# Designing an antibody against the sigma factor 54 DNA-binding domain

The target is a Bacillales protein containing the RNA polymerase sigma factor 54 DNA-binding domain, and the starting design is an antibody Fv.

Target sequence: MNDQFSSALDASESSAASSTQVKSLLKDYVLNENKTKPLSDQKLADVIKKVHGISVSRRTIAKNREDLNIPSSSRRKEIGS

Starting design: VH: QVQLVQSGAEVKKPGSSVKVSCKASGGTINIFLVSWVRQAPGQGLEWMGWIVAILDLENYAQKFQGRVIITADESSNTAYMELNSLKSEDTAVYYCAKALNGIGIGTFGYSSRALGIWGQGTMVTVSS VL: DIVLTQTPLSLPVSLGDQASISCRSSQSLLLSDGNNYLHWYLQKPGQSPKLLIYKASNRYSGVPDRFSGSGSGTDFTLKISRVEAEDLGVYFCSQSTPNPPPTFGAGTKLELK

Co-folded model of the target and the binder:
Amino acid sequence: MNDQFSSALDASESSAASSTQVKSLLKDYVLNENKTKPLSDQKLADVIKKVHGISVSRRTIAKNREDLNIPSSSRRKEIGS
Amino acid sequence: QVQLVQSGAEVKKPGSSVKVSCKASGGTINIFLVSWVRQAPGQGLEWMGWIVAILDLENYAQKFQGRVIITADESSNTAYMELNSLKSEDTAVYYCAKALNGIGIGTFGYSSRALGIWGQGTMVTVSS
Amino acid sequence: DIVLTQTPLSLPVSLGDQASISCRSSQSLLLSDGNNYLHWYLQKPGQSPKLLIYKASNRYSGVPDRFSGSGSGTDFTLKISRVEAEDLGVYFCSQSTPNPPPTFGAGTKLELK
Repeated sequence: MNDQFSSALDASESSAASSTQVKSLLKDYVLNENKTKPLSDQKLADVIKKVHGISVSRRTIAKNREDLNIPSSSRRKEIGS
Repeated sequence: QVQLVQSGAEVKKPGSSVKVSCKASGGTINIFLVSWVRQAPGQGLEWMGWIVAILDLENYAQKFQGRVIITADESSNTAYMELNSLKSEDTAVYYCAKALNGIGIGTFGYSSRALGIWGQGTMVTVSS
Repeated sequence: DIVLTQTPLSLPVSLGDQASISCRSSQSLLLSDGNNYLHWYLQKPGQSPKLLIYKASNRYSGVPDRFSGSGSGTDFTLKISRVEAEDLGVYFCSQSTPNPPPTFGAGTKLELK
């Protein structure tokens, strides 16, 4: 939390900051997800929008996830029983 | 401001079931981490389970596995805890509580799951 | 399960005293993110528990600054610098590390002498 909330926080050079935010959220969601029902890139985009108000495309989610070396949801899935 | 309001006290017979409701206002239940915690008279706190409905994420204490069902209904903004096959040992006050930071994610790392907002509690008495 | 042991179980005080309550965990509550997942609650008679301190040392909203939490790993302390009548009740520590279940200490009753 910081001065990026000066009167027009949301406006300036957001692409690098947005990528950092998105990567941070991706790490948290994957860390805490149901391992037998991992979150798809589309579900991650939907949840991030609904919970945090951040609109990102599925493609952007996938790119940032790959930058973090996090496998796709199908490759993260753990078999329950 | 988020508030959680629970259903009223219940008196039940052994072998029956109880379903306690927890209605949220000032927020959307579907995006909360909601825990259920009980307290028998004169006793400490015992965690029963939690739900994060938007993530299809549920967890139950092993002691209650198979007897407890935790759900959330987005349209009524209400979470529920159903406890089946009641025994006298289930006599307790049942609380719902919301974790900090909504679903407890987005704070860089593990969800704290600290319980910041509590319902008023629902006394369930199981007697013959 | 992670066992939390609180001491003392009963703490008689006079108003204005400093009070100190200990919580010892059977396993470290310090995770790789550098945080301790240990929390403190106060339950007054007939009321729901209320959060006081989260992640060892962070005061929850509206909690007076006479409450402070400290400790790391397995040993944690809650201090009240000057006990007021509204502080009387039962104090619980709780842990919420990712491995279920969350657990609570047995409680410390803060009561007048």

H: and L: denote the antibody's heavy and light chains, and unprefixed residues belong to the target. Numbering is sequential along each chain. Every structure and binding effect here comes from computational prediction, not from an experiment.

The starting design sits on the target through its heavy chain. In CDR-H1, H:Ile31 rests against Lys50 and Val51. CDR-H2 covers Tyr29, Leu39 and Val47 and reaches the loop at Asn34, while CDR-H3 lies along the helix around Asp28. The framework's H:Glu74 forms a salt bridge with Lys50. Each variant is built on, and compared with, the best design so far, called the working design.

1. The first variant has proline in place of H:Ile103, which has no steady contact, and glycine in place of H:Thr107, which makes a backbone hydrogen bond to Asp28. Against the working design, predicted binding is a tie. The pose shifts, that bond disappears, and H:Phe108 trades Ser24 for Asn32, perhaps compensating. Neither mutation is kept.

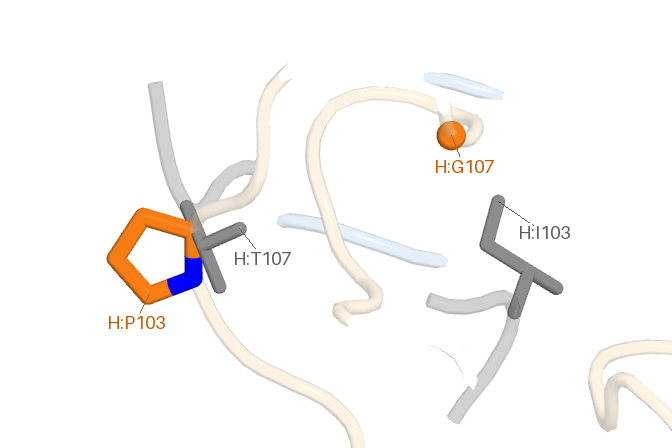
H:Pro103 and H:Gly107, with the old binder laid onto the new pose; close-ups show old side chains gray, new ones orange and any target residues blue. Here and below, any dashes link polar atoms that lie close in one sampled model; the discussion ignores those that don't recur across predictions.

2. Next come phenylalanine in place of H:Leu55, which nestles against Tyr29, Leu39 and Val47, and asparagine in place of H:Tyr110, which contacts Leu31. With these, the binder is predicted to bind far worse. No reliable pose emerges, so crowding by the larger ring is only a guess. Both are dropped.

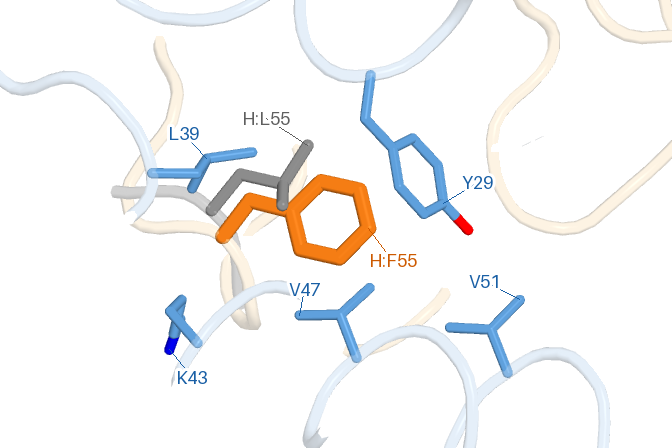
Phenylalanine at H:55, with Tyr29, Leu39 and Val47.

3. Serine in place of H:Phe108 accompanies tryptophan in place of H:Ser112. The phenylalanine touches Ser24 and makes a backbone hydrogen bond to Asp28, while H:Ser112 has no lasting partner. I read the prediction as a gain for binding. The pose shifts, H:Ser108 grazes Asn32 and H:Trp112 finds no steady contact, which leaves the gain unexplained. This becomes the working design.

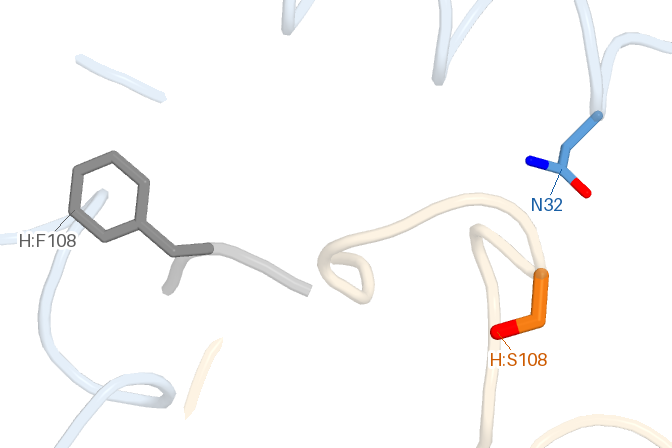
Serine at H:108 near Asn32, with the old binder laid onto the new pose.

4. This variant puts asparagine in place of both H:Asp56 and H:Leu57. The aspartate has a backbone hydrogen bond to Asn34 and a salt bridge with Lys37, and the leucine leans on Asn34. The binder then shows a loss in computed affinity. In a shifted pose, the asparagines only brush these partners, suggesting that the charge or the packing matters. Neither stays.

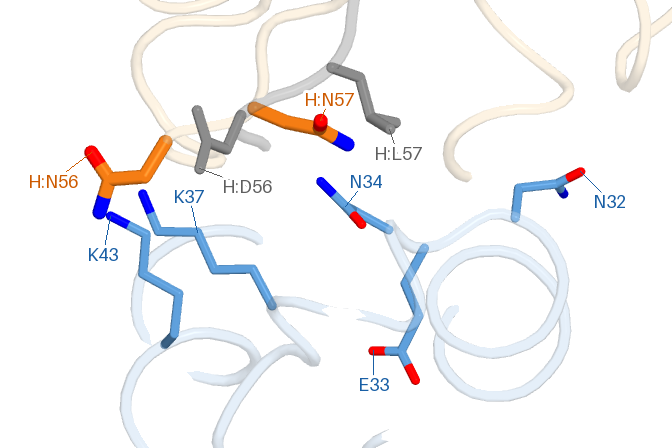
Asparagines at H:56 and H:57, with Asn34 and Lys37.

5. Here we have histidine in place of both H:Leu55 and H:Tyr110, plus lysine in place of H:Asn101. The leucine contacts Tyr29, Leu39 and Val47, the tyrosine now meets Asn32, and the asparagine touches nothing consistently. Predicted binding is greatly reduced, and the variant is discarded. It cannot be placed confidently; possibly polar histidine suits the leucine's hydrophobic patch poorly.

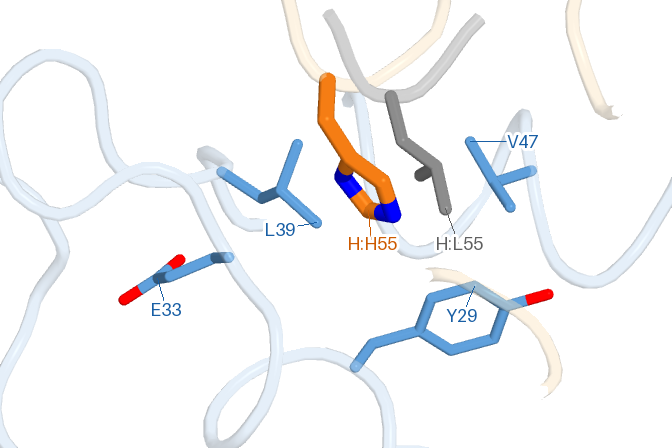
Histidine at H:55, with Tyr29, Leu39 and Val47.

6. Tyrosine in place of H:Ser108 and glutamine in place of H:Gly109 change two residues that skim Asn32. The binder is expected to bind about as tightly. As the pose moves, H:Gln109 hydrogen-bonds to Asn32 and H:Tyr108 loses touch. An exposed hydrogen bond may add little, since water competes for it. The working design stands.

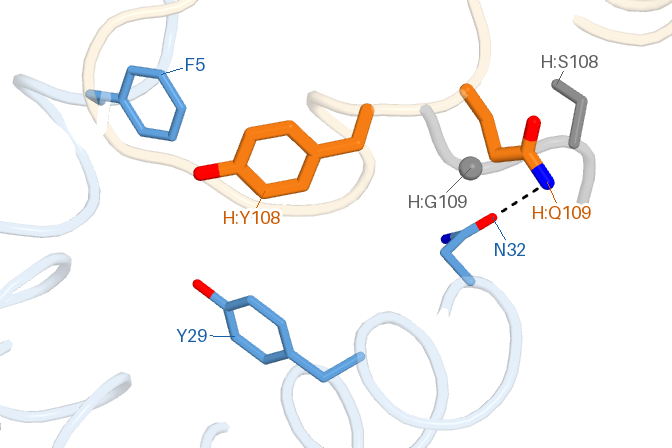
H:Tyr108 and H:Gln109 near Tyr29 and Asn32, with the old binder overlaid on the new pose.

7. Alanine in place of H:Asp56, the partner of Asn34 and Lys37, comes with threonine in place of H:Ile105, which grazes Asp28. Predicted binding strongly favors the working design, which stays. The pose shifts: H:Thr105 brushes Asp28 and His52, H:Gly104 gains backbone hydrogen bonds to both, and H:Ile103 meets Asn32. However, H:Ala56 loses both partners, which probably outweighs these additions.

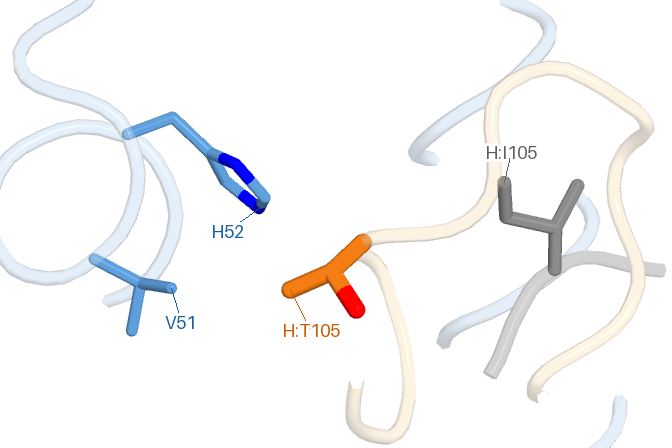
Threonine at H:105 near Val51 and His52, with the old binder overlaid on the new pose.

8. This variant carries methionine in place of H:Ile105, lightly touching Asp28, and tryptophan in place of H:Arg113, which lacks a steady contact. As modelled, it binds about the same. The pose changes, but H:Met105 only skims Asp28 and His52 and H:Trp113 remains unengaged, so the new side chains probably bury little surface. Neither is retained.

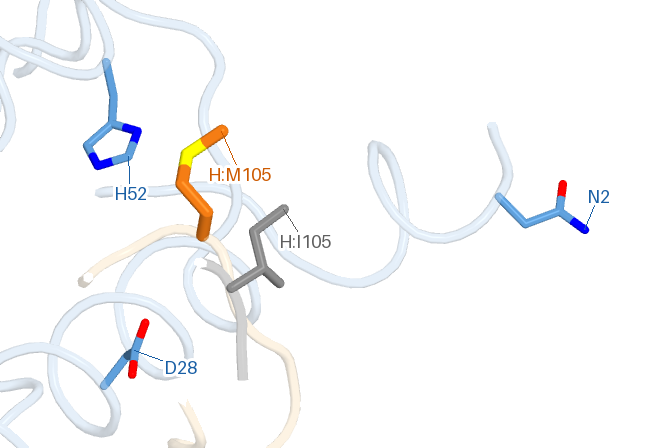
Methionine at H:105, with Asp28 and His52.

9. The mutations are proline in place of H:Ile103, glutamate in place of H:Ile105 and arginine in place of H:Gly109. The old residues respectively rest on Tyr29, graze Asp28 and graze Asn32. The prediction amounts to a gain for binding, and all three are carried forward. H:Pro103 adds a backbone hydrogen bond to Tyr29 while keeping the packing, H:Gly104 gains one to Asp28, and H:Arg109 lies against Asn32; H:Glu105 stays peripheral. Proline may steady the loop, though it brings no evident benefit in variant 1.

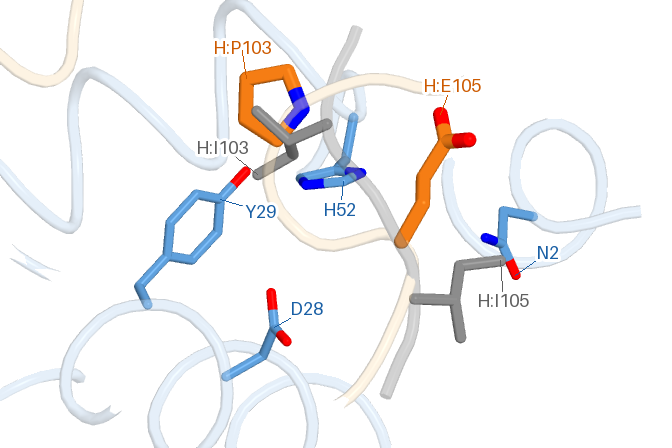
H:Pro103 and H:Glu105, with Asp28, Tyr29 and His52.

10. Glutamate in place of H:Asn30, which has no stable contact, joins tyrosine in place of H:Asp56, now holding only its backbone bond to Asn34. The binder shows a gain in predicted affinity. H:Glu30 forms a salt bridge with Lys50, while H:Tyr56 keeps the bond and packs against Lys37, Leu39 and Lys43. Both may help, since lysine offers a charged tip for an acid and a hydrocarbon stem for a ring. This becomes the working design.

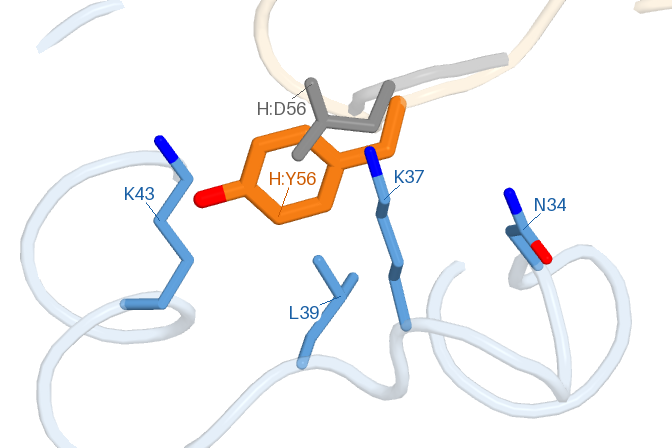
Tyrosine at H:56, with Asn34, Lys37, Leu39 and Lys43.

11. Glutamine in place of H:Glu30 removes the charge facing Lys50, and phenylalanine in place of H:Tyr56 removes the hydroxyl from the ring against Lys37, Leu39 and Lys43. Computed binding is reduced. The salt bridge vanishes, and H:Phe56 retains only Lys43 and the Asn34 bond, so the charge, the hydroxyl or both appear useful. Neither mutation is adopted.

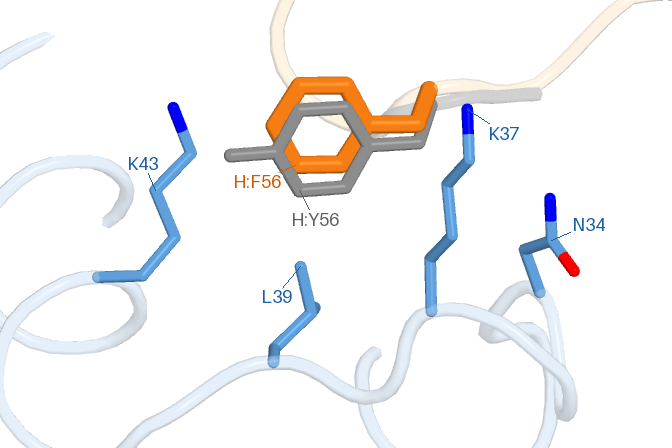
Phenylalanine at H:56, with Asn34, Lys37, Leu39 and Lys43.

12. Phenylalanine in place of H:Ile54 alters a residue that contacts Val47 and Lys50 and makes a backbone hydrogen bond to Lys43. Aspartate in place of H:Tyr56 removes the ring beside Lys37, Leu39 and Lys43. The binder is expected to bind far less tightly, and no dependable pose is found. Crowding at H:54 may compound the missing ring. Both are rejected.

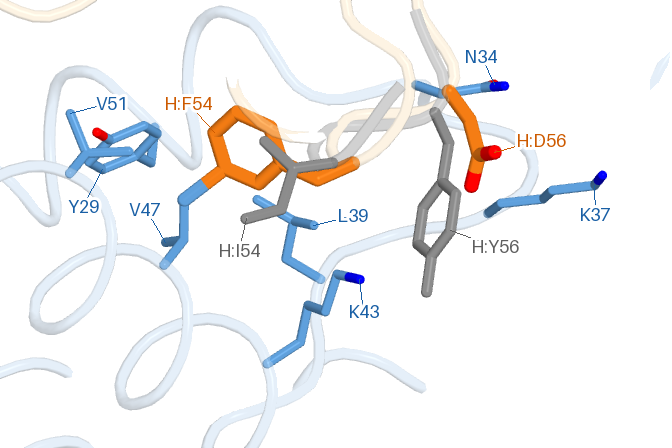
H:Phe54 and H:Asp56, with Lys37, Leu39, Lys43 and Val47.

13. This variant has tryptophan in place of H:Ile54, phenylalanine in place of H:Pro103 and methionine in place of H:Gly104. The isoleucine engages Lys43, Val47 and Lys50, the proline Tyr29 and Val51, and the glycine skims Leu25, Asp28, Tyr29 and His52. The working design has a large predicted advantage and remains. Without a trustworthy pose, excess bulk is a plausible but unconfirmed cause.

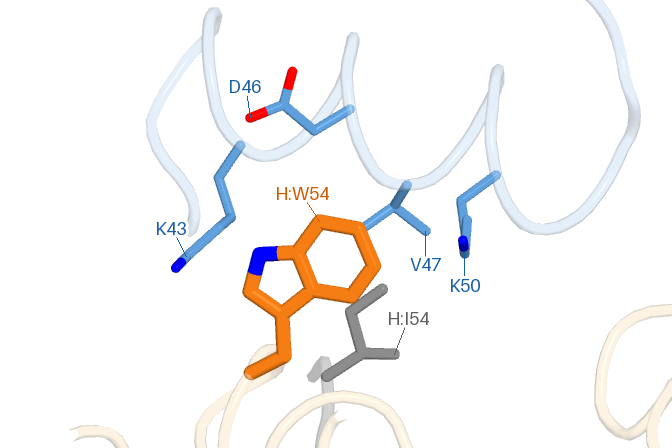
Tryptophan at H:54, with Lys43, Val47 and Lys50.

14. Tryptophan in place of H:Pro103, which sits on Tyr29 and Val51, is paired with methionine in place of H:Arg109, now only brushing Asn32. The modelled binder binds about equally well. In a shifted pose, H:Trp103 keeps Val51 but loses Tyr29, and H:Met109 has no steady partner. Proline and arginine thus seem replaceable, though the working design keeps them.

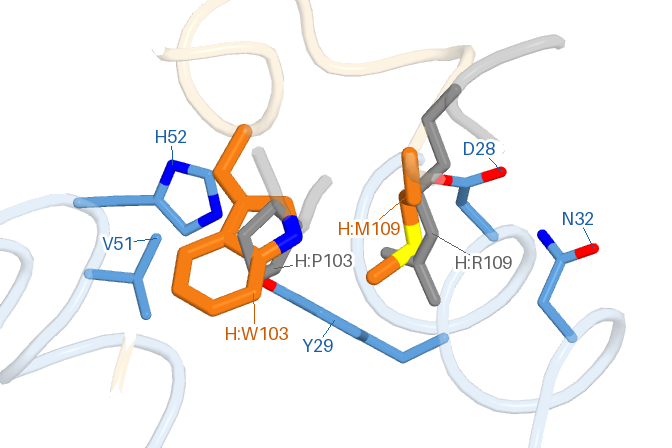
H:Trp103 and H:Met109, with Tyr29, Asn32 and Val51.

15. Next are phenylalanine in place of H:Leu57, which leans on Asn34, and tyrosine in place of H:Arg109, which grazes Asn32. I read the prediction as a large loss for binding. H:Phe57 contacts both Glu33 and Asn34, and H:Tyr109 skims Asp28, so the contacts do not explain the drop. The variant is set aside.

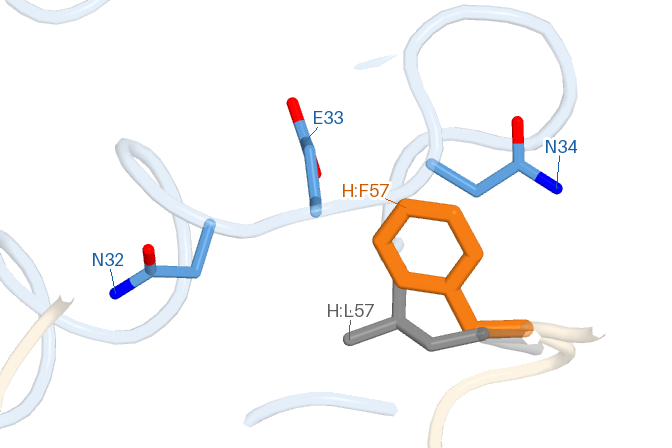
Phenylalanine at H:57, with Asn32, Glu33 and Asn34.

16. Tryptophan in place of H:Thr28, just reaching Lys50, accompanies alanine in place of H:Tyr56, packed against Lys37, Leu39 and Lys43. Predicted affinity then falls sharply. H:Trp28 makes no lasting contact, and H:Ala56 keeps only the backbone bond to Asn34. Although H:Leu55 picks up Leu39, that apparently cannot replace the ring's packing. Neither is kept.

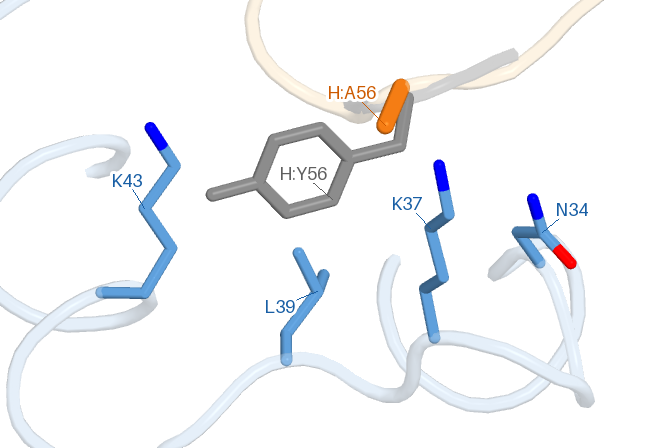
Alanine at H:56, with Asn34, Lys37, Leu39 and Lys43.

17. Tyrosine in place of H:Leu57, proline in place of H:Gly106 and phenylalanine in place of H:Tyr110 change residues touching Asn34, Asp28 (lightly) and Asn32, respectively. Modelled binding is much reduced. H:Pro106 still grazes Asp28, but H:Tyr57 and H:Phe110 disengage. H:Ile31 also loses its packing with Lys50, as does H:Pro103 with Tyr29, suggesting a disturbance that spreads. All three are dropped.

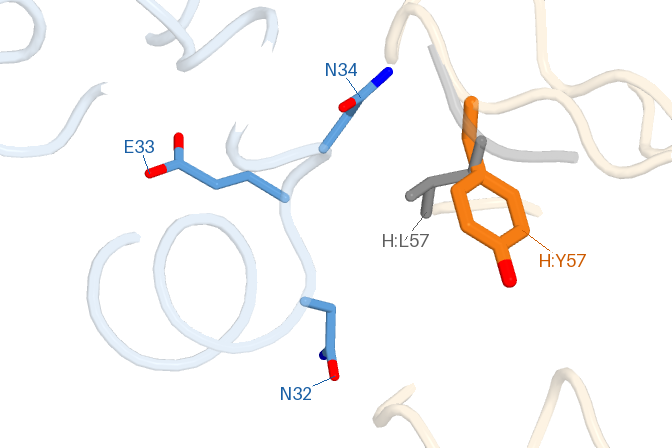
Tyrosine at H:57, with Asn32, Glu33 and Asn34.

18. Glutamine in place of H:Ile31, which rests on Lys50 and Val51, comes with leucine in place of H:Tyr56, the partner of Asn34, Lys37, Leu39 and Lys43. The binder is expected to bind much less tightly. H:Gln31 retains only Val51, and H:Leu56 merely brushes Asn34 and Lys37, so thinner packing at both sites is a likely cause. The working design is unchanged.

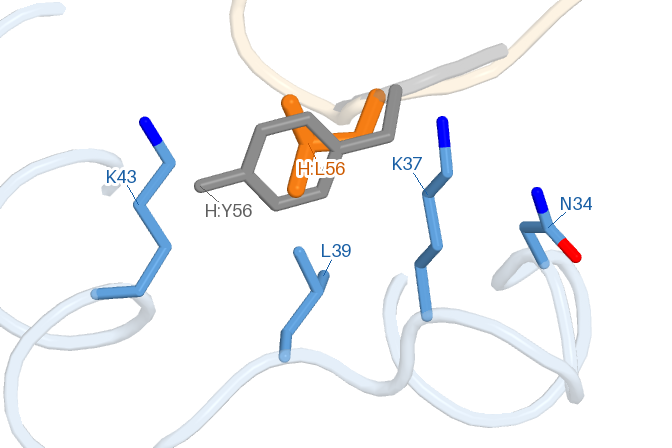
Leucine at H:56, with Asn34, Lys37, Leu39 and Lys43.

The best design overall is variant 10, which also carries the mutations of variants 3 and 9. It is predicted to bind far better than the starting design, and its interface is modelled with moderate confidence.

Final design: VH: QVQLVQSGAEVKKPGSSVKVSCKASGGTIEIFLVSWVRQAPGQGLEWMGWIVAILYLENYAQKFQGRVIITADESSNTAYMELNSLKSEDTAVYYCAKALNGPGEGTSRYSWRALGIWGQGTMVTVSS VL: DIVLTQTPLSLPVSLGDQASISCRSSQSLLLSDGNNYLHWYLQKPGQSPKLLIYKASNRYSGVPDRFSGSGSGTDFTLKISRVEAEDLGVYFCSQSTPNPPPTFGAGTKLELK

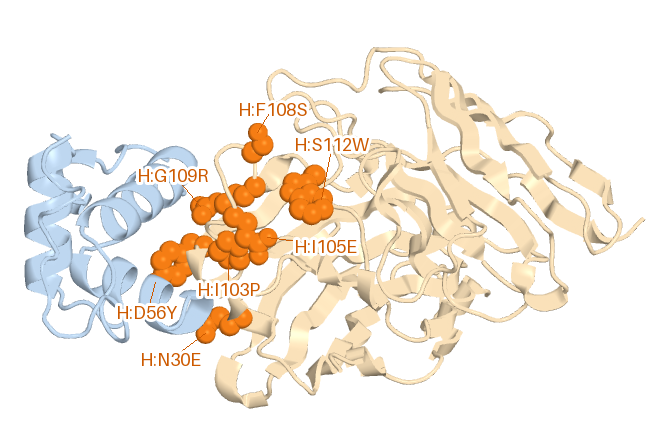
The final complex, with the target pale blue, the binder pale orange and side chains that differ from the start as orange spheres.

For this target, the predictions favor aliphatic side chains at H:31, H:54 and H:55, covering Tyr29, Val47, Lys50 and Val51. Beside them, they favor tyrosine at H:56 against Lys37, Leu39 and Lys43, leucine at H:57 on Asn34, and glutamates at H:30 and H:74 facing Lys50. In CDR-H3, H:Pro103 meets Tyr29 and Val51 and H:Tyr110 meets Asn32, although H:103, H:105, H:108 and H:109 each accept several side chains.

Because the mutations always come in groups, individual preferences remain inferences. With that caution, the predictions argue against aromatic rings at H:54, H:55 or H:57, against polar replacements for H:Ile31 or H:Leu57, and against giving up the tyrosines at H:56 and H:110.